# Sequence changes in a nanobody against a GRAM domain-containing protein

The target is the GRAM domain-containing protein from Thermoplasmata archaeon.

Target sequence: MDEFVLWEGKANLKMGIVKIAGELTITNKKLSFKSLSKEIEIKMRDIIRVEIVKKIIKRIKIETANQQYLFFVPRPENVFSLIKNFAGKKEGL

Starting nanobody sequence: QVQLQESGGGLVQAGGSLRLSCAASGTTDSIVLMGWYRQAPGKEREFVATILFNGFTNYADSVKGRFTISRDNAKNTVYLQMNSLKPEDTAVYYCAVYVSSPGGKGYWGQGTQVTVSS

The predicted pose of the binder on its target:
């Protein structure tokens, strides 16, 4: 199955007390976050849970078996809905 | 099986405008995302713009402020309004859709040529 860029935009990744600004690309197969200091890839099939964490500034929490990621993105409800359509799904089986 | 019909390409002078259309047929499943991609000779196909079923849009940096994507859900049609065109926008423009059916499926149109002369 071909890989399609579905969404691309600026995002902040929260790591502990630090926020890292970068570019987030979402495809039907993965999320790819790239910054000057970090490069992270999260496969859709590895995502076991995605949710919006509703605090002062909403953020998207993505859980895999080994790690959690917190992203600040524009219009988080729309980005959440996009990821929810693909999370945990295997393609081409 | 989804069929995509693109139209609206052509030759235009730099600074001009074109409006691309792409109508999708052949599915009752939800079209999660519709988008436009382009490929110039000798280059890889690149992302231009996408629009979600709920209207959320995203654009490549190279076209922000000049191109506008929109969709008409009643017609299952996506549009790309291209303003302030530059010679570097010259490419074959492809419509694509992604359907949320089990397994997920993406479909490509056959493409429409856009040529921007200086």
């Amino acid at each position: 199955m071909d890989e399609f860029v579905l969404w691309e935009g600026k995002a902040n990744l929260k790591m502990g007390i630090v926020k890292i600004a970068g570019e987030l690309t979402i495809t039907n197969k993965k999320l790819s976050f790239k910054s000057l200091s970090k490069e992270i890839e999260i496969k859709m099939r590895d995502i076991i849970r995605v949710e919006i964490v509703k605090k002062i500034i909403k953020r998207i929490k993505i859980e895999t078996a080994n790690q959690q990621y917190l992203f600040f993105v524009p219009r988080p409800e729309n980005v959440f809905s996009l990821i929810k359509n693909f999370a945990g799904k295997k393609e081409g089986l | 099986q989804v069929q995509l019909q693109e139209s609206g390409g052509g030759l235009v002078q730099a600074g001009g405008s074109l409006r691309l259309s792409c109508a999708a047929s052949g599915t009752t499943d939800s079209i999660v995302l519709m988008g436009w991609y382009r490929q110039a000779p000798g280059k890889e196909r690149e992302f231009v713009a996408t629009i979600l079923f709920n209207g959320f849009t995203n654009y490549a940096d190279s076209v922000k402020g000049r191109f506008t994507i929109s969709r008409d859900n009643a017609k299952n049609t996506v549009y790309l309004q291209m303003n302030s065109l530059k010679p570097e926008d010259t490419a074959v423009y492809y419509c694509a859709v992604y359907v949320s059916s089990p397994g997920g499926k993406g479909y490509w149109g056959q493409g429409t040529q856009v040529t921007v002369s200086s």

The structures and the changes in binding described here were all predicted by computation, not measured.

## F56Y/G104V

The starting design is the first template, the sequence against which a variant is compared; residues are numbered sequentially along each chain. Two binder positions change. F56, in CDR2, packs on the target's N78, while G104, in CDR3, has no steady contact with the target.

Applied to the template, F56Y/G104V is predicted to favor binding, by a plain margin. Y56 now hydrogen-bonds to the target's W7 and packs on W7, R75, N78 and V79, and V104 packs on F86. The nanobody also shifts in its pose, bringing Y37 against F4 and the side chain of K105 into a hydrogen bond with the backbone of L93. A likely reason is that tyrosine keeps the aromatic ring of phenylalanine and adds a hydroxyl that can hydrogen-bond, though the valine may contribute too. Both changes are carried into the new template.

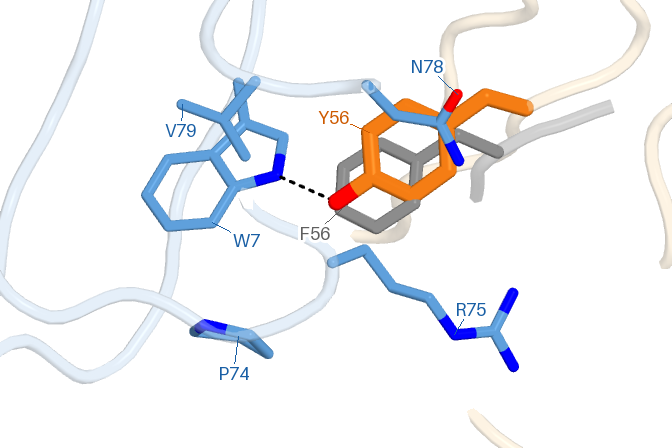
F56Y, with the old side chain in gray, the new one in orange and target residues W7, P74, R75, N78 and V79 in blue. Dashes in these pictures mark polar contacts in a single prediction; the description keeps to bonds found in a majority of the models.

## N58V/Y107F

N58, in CDR2, packs on the target's W7, and its side chain hydrogen-bonds to the backbone of E8. Y107, in CDR3, only grazes M1.

On this prediction, N58V/Y107F would make binding much weaker. The variant has no reliably modelled pose, so no new contacts can be read for either residue. Valine cannot form the hydrogen bond that asparagine makes to E8, which probably matters more than the slight contact at position 107, but the pair was not separated. The template stays as it was.

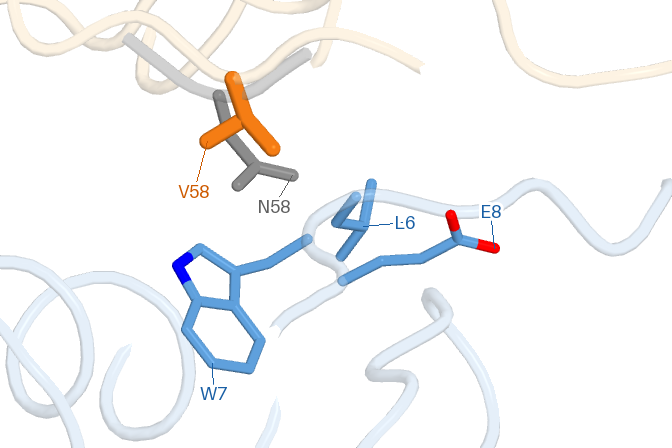
N58V, shown with target residues L6, W7 and E8.

## L33M/N58Y

L33, in CDR1, packs on the target's L6. N58 is changed again, this time to a large aromatic residue in place of the small amide that touches W7 and the backbone of E8.

With L33M/N58Y, predicted binding comes out far weaker than for the template. Here too the placement of the nanobody is uncertain, and the fate of the old contacts is unknown. Tyrosine is polar but much bulkier than asparagine, so a lack of room at position 58 is one possible reason; the methionine may also play a part. Neither change is kept.

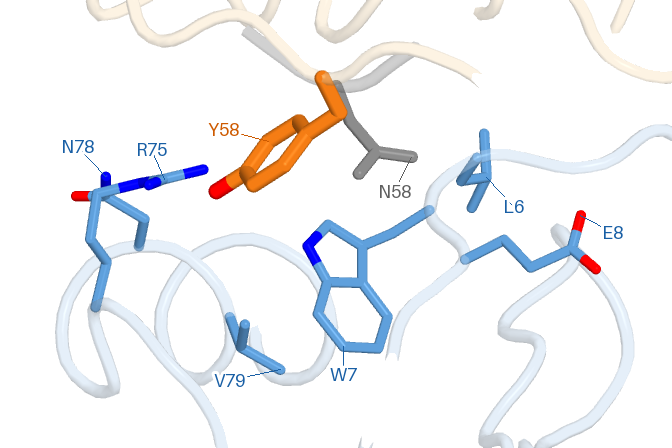
N58Y, shown with target residues L6, W7, E8, R75, N78 and V79.

## L33H/Y56F

L33 again starts from its packing on L6, now with histidine as the replacement. Y56 returns to phenylalanine, the residue of the starting design; as tyrosine it hydrogen-bonds to W7 and packs on W7, R75, N78 and V79.

For variant L33H/Y56F, predicted affinity is greatly decreased relative to the template. The model does not settle on a trustworthy arrangement. Phenylalanine lacks the hydroxyl, but the starting design also carried it and still had a readable interface, so the polar histidine in place of a greasy leucine is a plausible contributor. The template is unchanged.

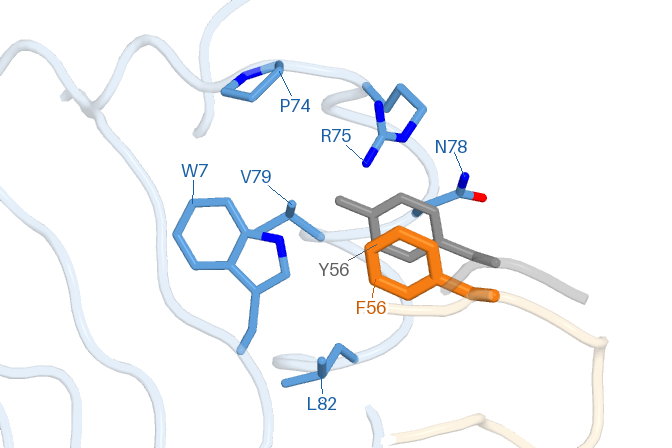
Y56F, shown with target residues W7, P74, R75, N78, V79 and L82.

## T50F/N58G

T50, in CDR2, packs on the target's L6 and uses its side chain to hydrogen-bond to that residue's backbone. Close by in the sequence, N58 holds W7 and the backbone of E8.

Applied to the template, T50F/N58G is predicted to disfavor binding strongly. No dependable pose emerges from which to read new contacts. Phenylalanine has no hydrogen-bonding group in its side chain and glycine has no side chain beyond a hydrogen, so both side-chain hydrogen bonds to the target's backbone would be given up. Which loss costs more cannot be told, and the variant is set aside.

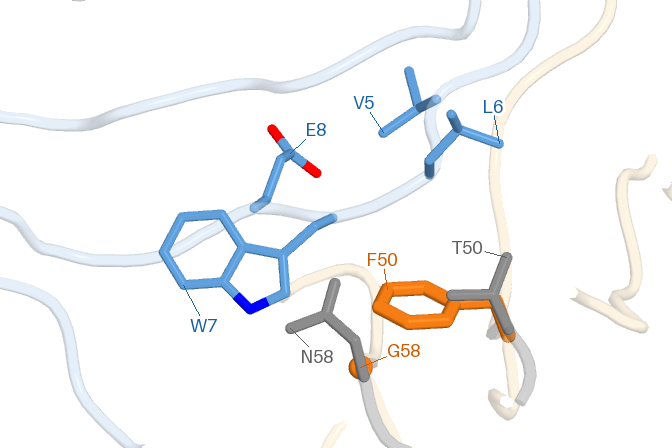
T50F and N58G, shown with target residues V5, L6, W7 and E8.

## T50F/G106S

T50F is tried again with a different partner. T50 still packs on L6 and hydrogen-bonds to its backbone, whereas G106, in CDR3, makes only a marginal contact with M1.

On this prediction, T50F/G106S would make binding much weaker. Once more the modelled complex is too uncertain to supply contacts. The bulky, nonpolar ring at position 50 is the likelier cause, since glycine to serine is a small change at a lightly used position, yet the two remain unseparated. The template keeps T50 and G106.

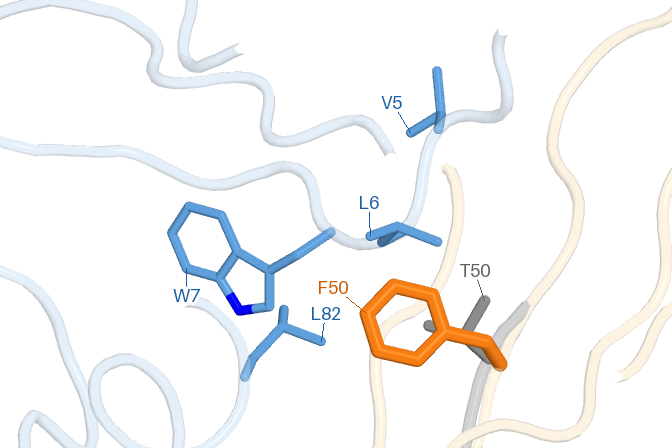
T50F, with the variant laid onto the earlier design's pose, beside target residues V5, L6, W7 and L82.

## N58L/G103W

N58 packs on W7 and hydrogen-bonds to the backbone of E8. G103, in CDR3, has no steady partner on the target.

With N58L/G103W, predicted binding comes out far weaker than for the template. The complex is not confidently placed, so what leucine and tryptophan would touch is unknown. Leucine is close to asparagine in size but cannot hydrogen-bond, which points to the value of the amide. Even so, glycine to tryptophan is a drastic increase in bulk and could be responsible. Neither change goes forward.

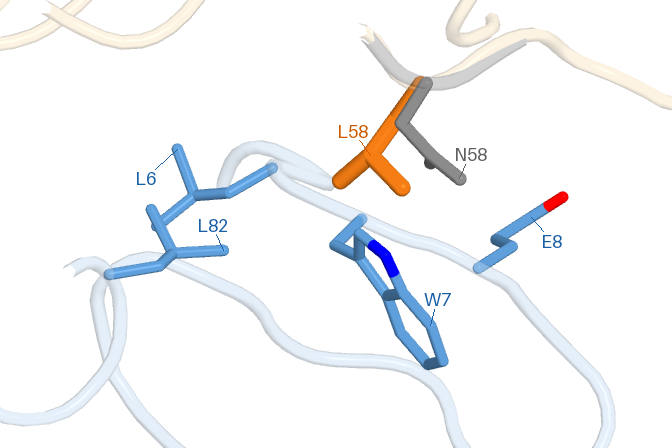
N58L, with the variant laid onto the earlier design's pose, beside target residues L6, W7, E8 and L82.

## T50I/N58K

Both binder residues hydrogen-bond to the target's backbone through their side chains: T50 to L6, on which it also packs, and N58 to E8, alongside its packing on W7.

For variant T50I/N58K, predicted affinity is greatly decreased relative to the template. The prediction offers no firm pose. Isoleucine is similar in shape to threonine but has no hydroxyl, so losing the hydrogen bond to L6 is a reasonable suspect. The longer, charged lysine confuses the comparison, and the template remains in place.

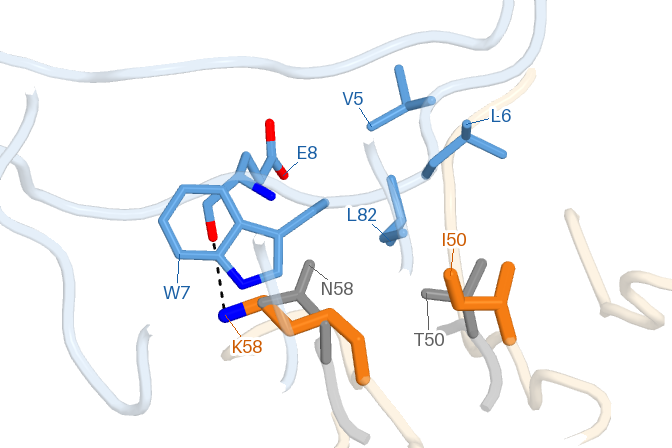
T50I and N58K, shown with target residues V5, L6, W7, E8 and L82.

## N54G/Y56S

N54, in CDR2, hydrogen-bonds to the target's N78. Y56 reaches the same asparagine and also W7, R75 and V79, with a hydrogen bond to W7.

Applied to the template, N54G/Y56S is predicted to disfavor binding strongly. The interface can no longer be modelled with confidence. Both replacements are much smaller, and serine keeps a hydroxyl but not the aromatic ring, so the loss of packing surface is a probable reason. The two positions cannot be ranked from this variant, which is not adopted.

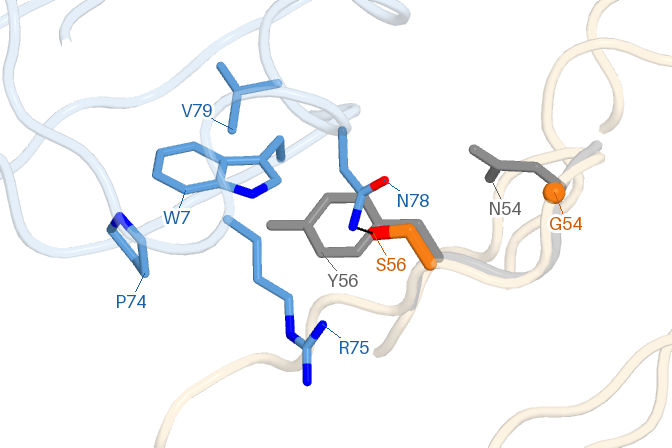
N54G and Y56S, shown with target residues W7, P74, R75, N78 and V79.

## N54D/Y107M

N54 again begins with its hydrogen bond to N78, and Y107 with its slight touch on M1.

On this prediction, N54D/Y107M would make binding weaker, plainly but not drastically. This time the pose is readable. D54 comes only marginally near N78 and S81, M107 has no steady contact, and K105 loses both its packing on L93 and its hydrogen bond to that residue's backbone. The missing hydrogen bond to N78 probably contributes: aspartate is nearly the same size as asparagine but charged. The template retains N54 and Y107.

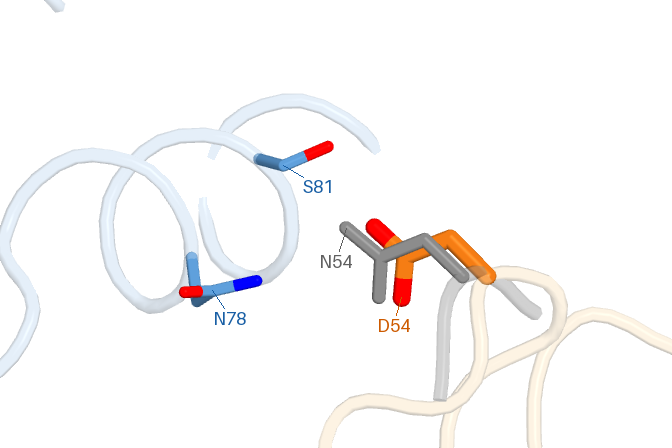
N54D, shown with target residues N78 and S81.

## Y56H/G106Y

Y56 hydrogen-bonds to W7 and packs on W7, R75, N78 and V79. G106 lies at the edge of M1 with little contact.

With Y56H/G106Y, predicted binding comes out far weaker than for the template. No reliable pose accompanies the result. Histidine is aromatic and polar but smaller than tyrosine, so it may cover less of the target; the large new side chain at position 106 could equally be to blame. Both changes are dropped.

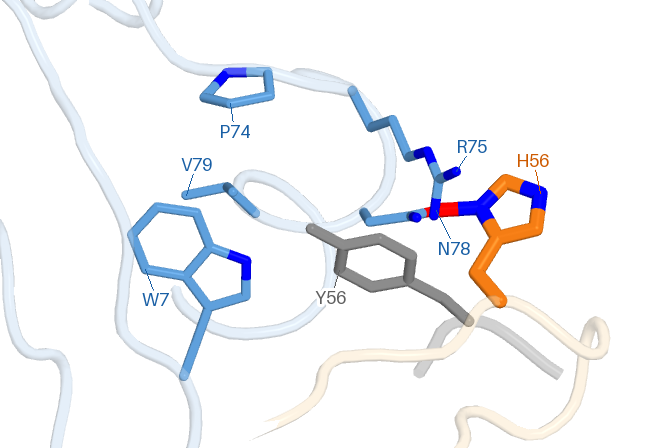
Y56H, shown with target residues W7, P74, R75, N78 and V79.

## S100R/G106D

Both changes fall in CDR3. S100 has no steady contact with the target, and G106 just brushes M1.

For variant S100R/G106D, predicted affinity is greatly increased relative to the template. R100 hydrogen-bonds to the target's N85, D106 lies lightly against M1 and F4, and L33 gains packing on L82. In exchange, Y98 leaves F4 and K105 gives up its contacts with L93. Arginine's long, polar side chain probably helps by reaching a partner that serine did not, although the aspartate's share is unknown. Both changes join the template.

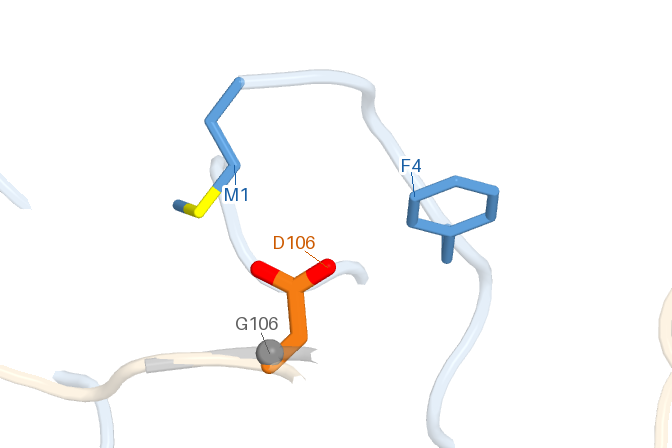
G106D, shown with target residues M1 and F4.

## V32I/N54V

V32, in CDR1, packs on the target's N85. N54 hydrogen-bonds to N78.

Applied to the template, V32I/N54V is predicted to disfavor binding, by a plain margin. I32 still packs on N85, but V54 is left with only a faint contact to N78. Valine's side chain cannot hydrogen-bond, so the loss at position 54 is the more likely reason, though a cost from the larger isoleucine is not excluded. The template does not change.

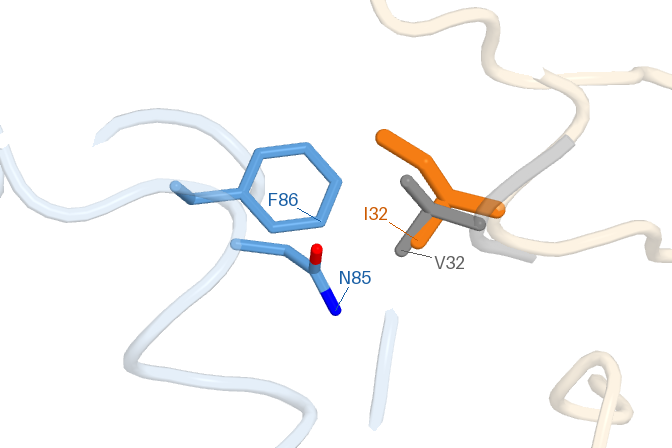
V32I, shown with target residues N85 and F86.

## Y56T/N58R

Y56 contributes its hydrogen bond to W7 and its packing on W7, R75, N78 and V79. N58 packs on W7 too and hydrogen-bonds to the backbone of E8.

On this prediction, Y56T/N58R would make binding much weaker. The model gives no credible placement for the new side chains. Threonine retains a hydroxyl but has no aromatic ring, which may leave W7 and its neighbors poorly covered; arginine, far longer than asparagine, may add to the problem. The variant is not carried forward.

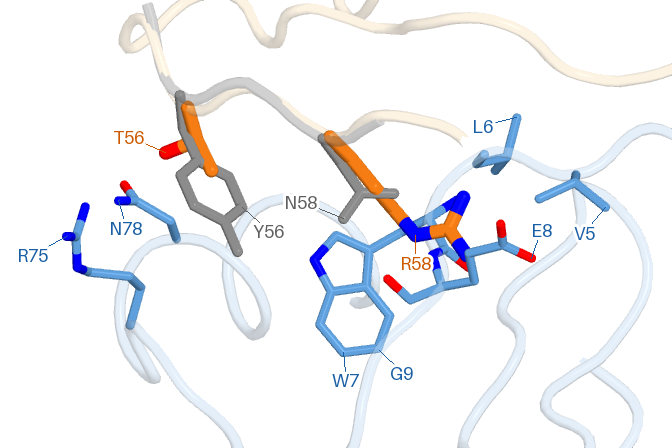
Y56T and N58R, with the variant laid onto the earlier design's pose, beside target residues V5, L6, W7, E8, G9, R75 and N78.

## Y56H/G103S

Histidine returns at position 56, where tyrosine touches W7, R75, N78 and V79. G103 now has a faint contact with the target's E91.

With Y56H/G103S, predicted binding comes out far weaker than for the template. Here the pose can be read: H56 hydrogen-bonds to N78 and packs on it, but no longer reaches W7, R75 or V79. S103 has no steady contact, and L33 loses L82, while Y98 and D106 gain packing on F4. The smaller ring of histidine probably accounts for much of the lost coverage. The template keeps Y56 and G103.

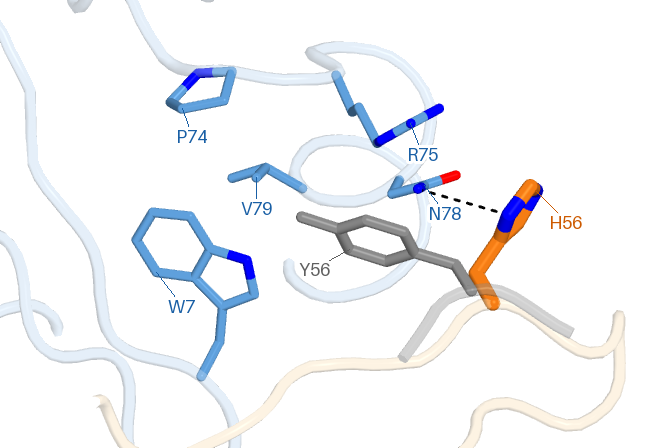
Y56H, shown with target residues W7, P74, R75, N78 and V79.

## N54T/Y98W

N54 hydrogen-bonds to N78. Y98, in CDR3, packs on the target's L6 and F86.

For variant N54T/Y98W, predicted affinity is increased relative to the template, by a plain margin. T54 keeps the hydrogen bond to N78, and W98 packs on the same two residues as before. The list of contacts therefore does not explain the gain. Tryptophan's larger aromatic surface against L6 and F86 is a possible reason. Both changes enter the template.

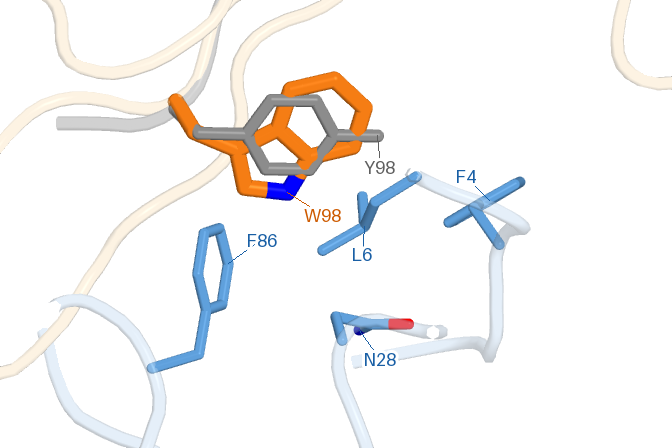
Y98W, shown with target residues F4, L6, N28 and F86.

## N58K/W98F

N58 is changed to lysine a second time, from its packing on W7 and hydrogen bond to the backbone of E8. W98 packs on L6 and F86.

Applied to the template, N58K/W98F is predicted to disfavor binding strongly. Yet K58 keeps the old contacts and adds packing on E8, F98 stays on L6 and F86, and the binder's D61 is no longer close to the like-charged E8. These contacts do not account for so large a loss. Phenylalanine's smaller surface may be part of it. The template stands.

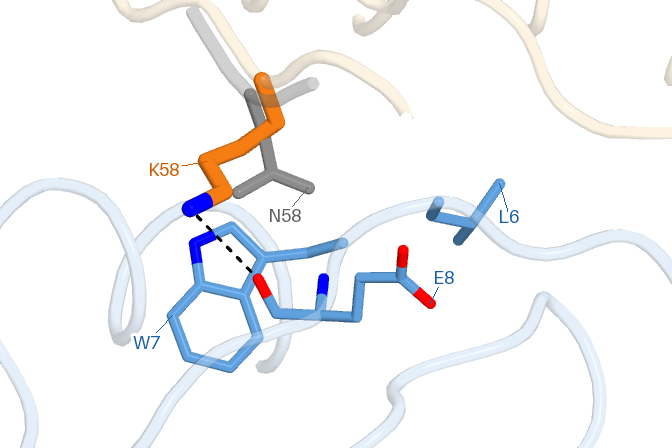
N58K, shown with target residues L6, W7 and E8.

## The resulting design

The best design overall is the template that follows N54T/Y98W. It combines F56Y, G104V, S100R, G106D, N54T and Y98W, and its predicted binding is far stronger than that of the starting design.

Final nanobody sequence: QVQLQESGGGLVQAGGSLRLSCAASGTTDSIVLMGWYRQAPGKEREFVATILFTGYTNYADSVKGRFTISRDNAKNTVYLQMNSLKPEDTAVYYCAVWVRSPGVKDYWGQGTQVTVSS

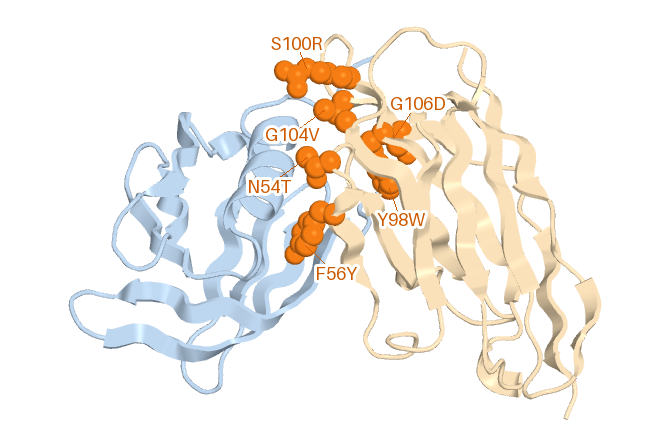
The whole final complex, with the target in pale blue, the binder in pale orange and the side chains that differ from the start as orange spheres.

## What this target wants from a binder

The predictions favor a CDR2 that combines aromatic packing with well-placed polar groups. Position 56 wants tyrosine, which covers W7, R75, N78 and V79 and hydrogen-bonds to W7. Phenylalanine, serine, threonine and histidine all appear in much weaker variants, though always beside a second change. Position 54 wants a side chain that hydrogen-bonds to N78: asparagine and threonine both do, while glycine, aspartate and valine occur only in weaker variants.

Positions 50 and 58 are best left alone. T50 hydrogen-bonds to the backbone of L6, and N58 to that of E8. Phenylalanine or isoleucine at 50, and nonpolar, bulky or positively charged residues at 58, all coincide with large predicted losses, but none was tested by itself. Lysine at 58 is a caution, since it can keep the contacts and still sit in a much weaker variant.

In CDR1, L33 offers a nonpolar surface to L6 and L82, and its two tested replacements, methionine and histidine, both accompany large losses. In CDR3, the predictions favor a broad aromatic residue at 98 against L6 and F86, a long polar one at 100 to reach N85, and a small nonpolar one at 104 against F86. R100 also lies close to the like-charged K89, a possible cost that remains untested. Aspartate is accepted at 106, but its own effect is unresolved.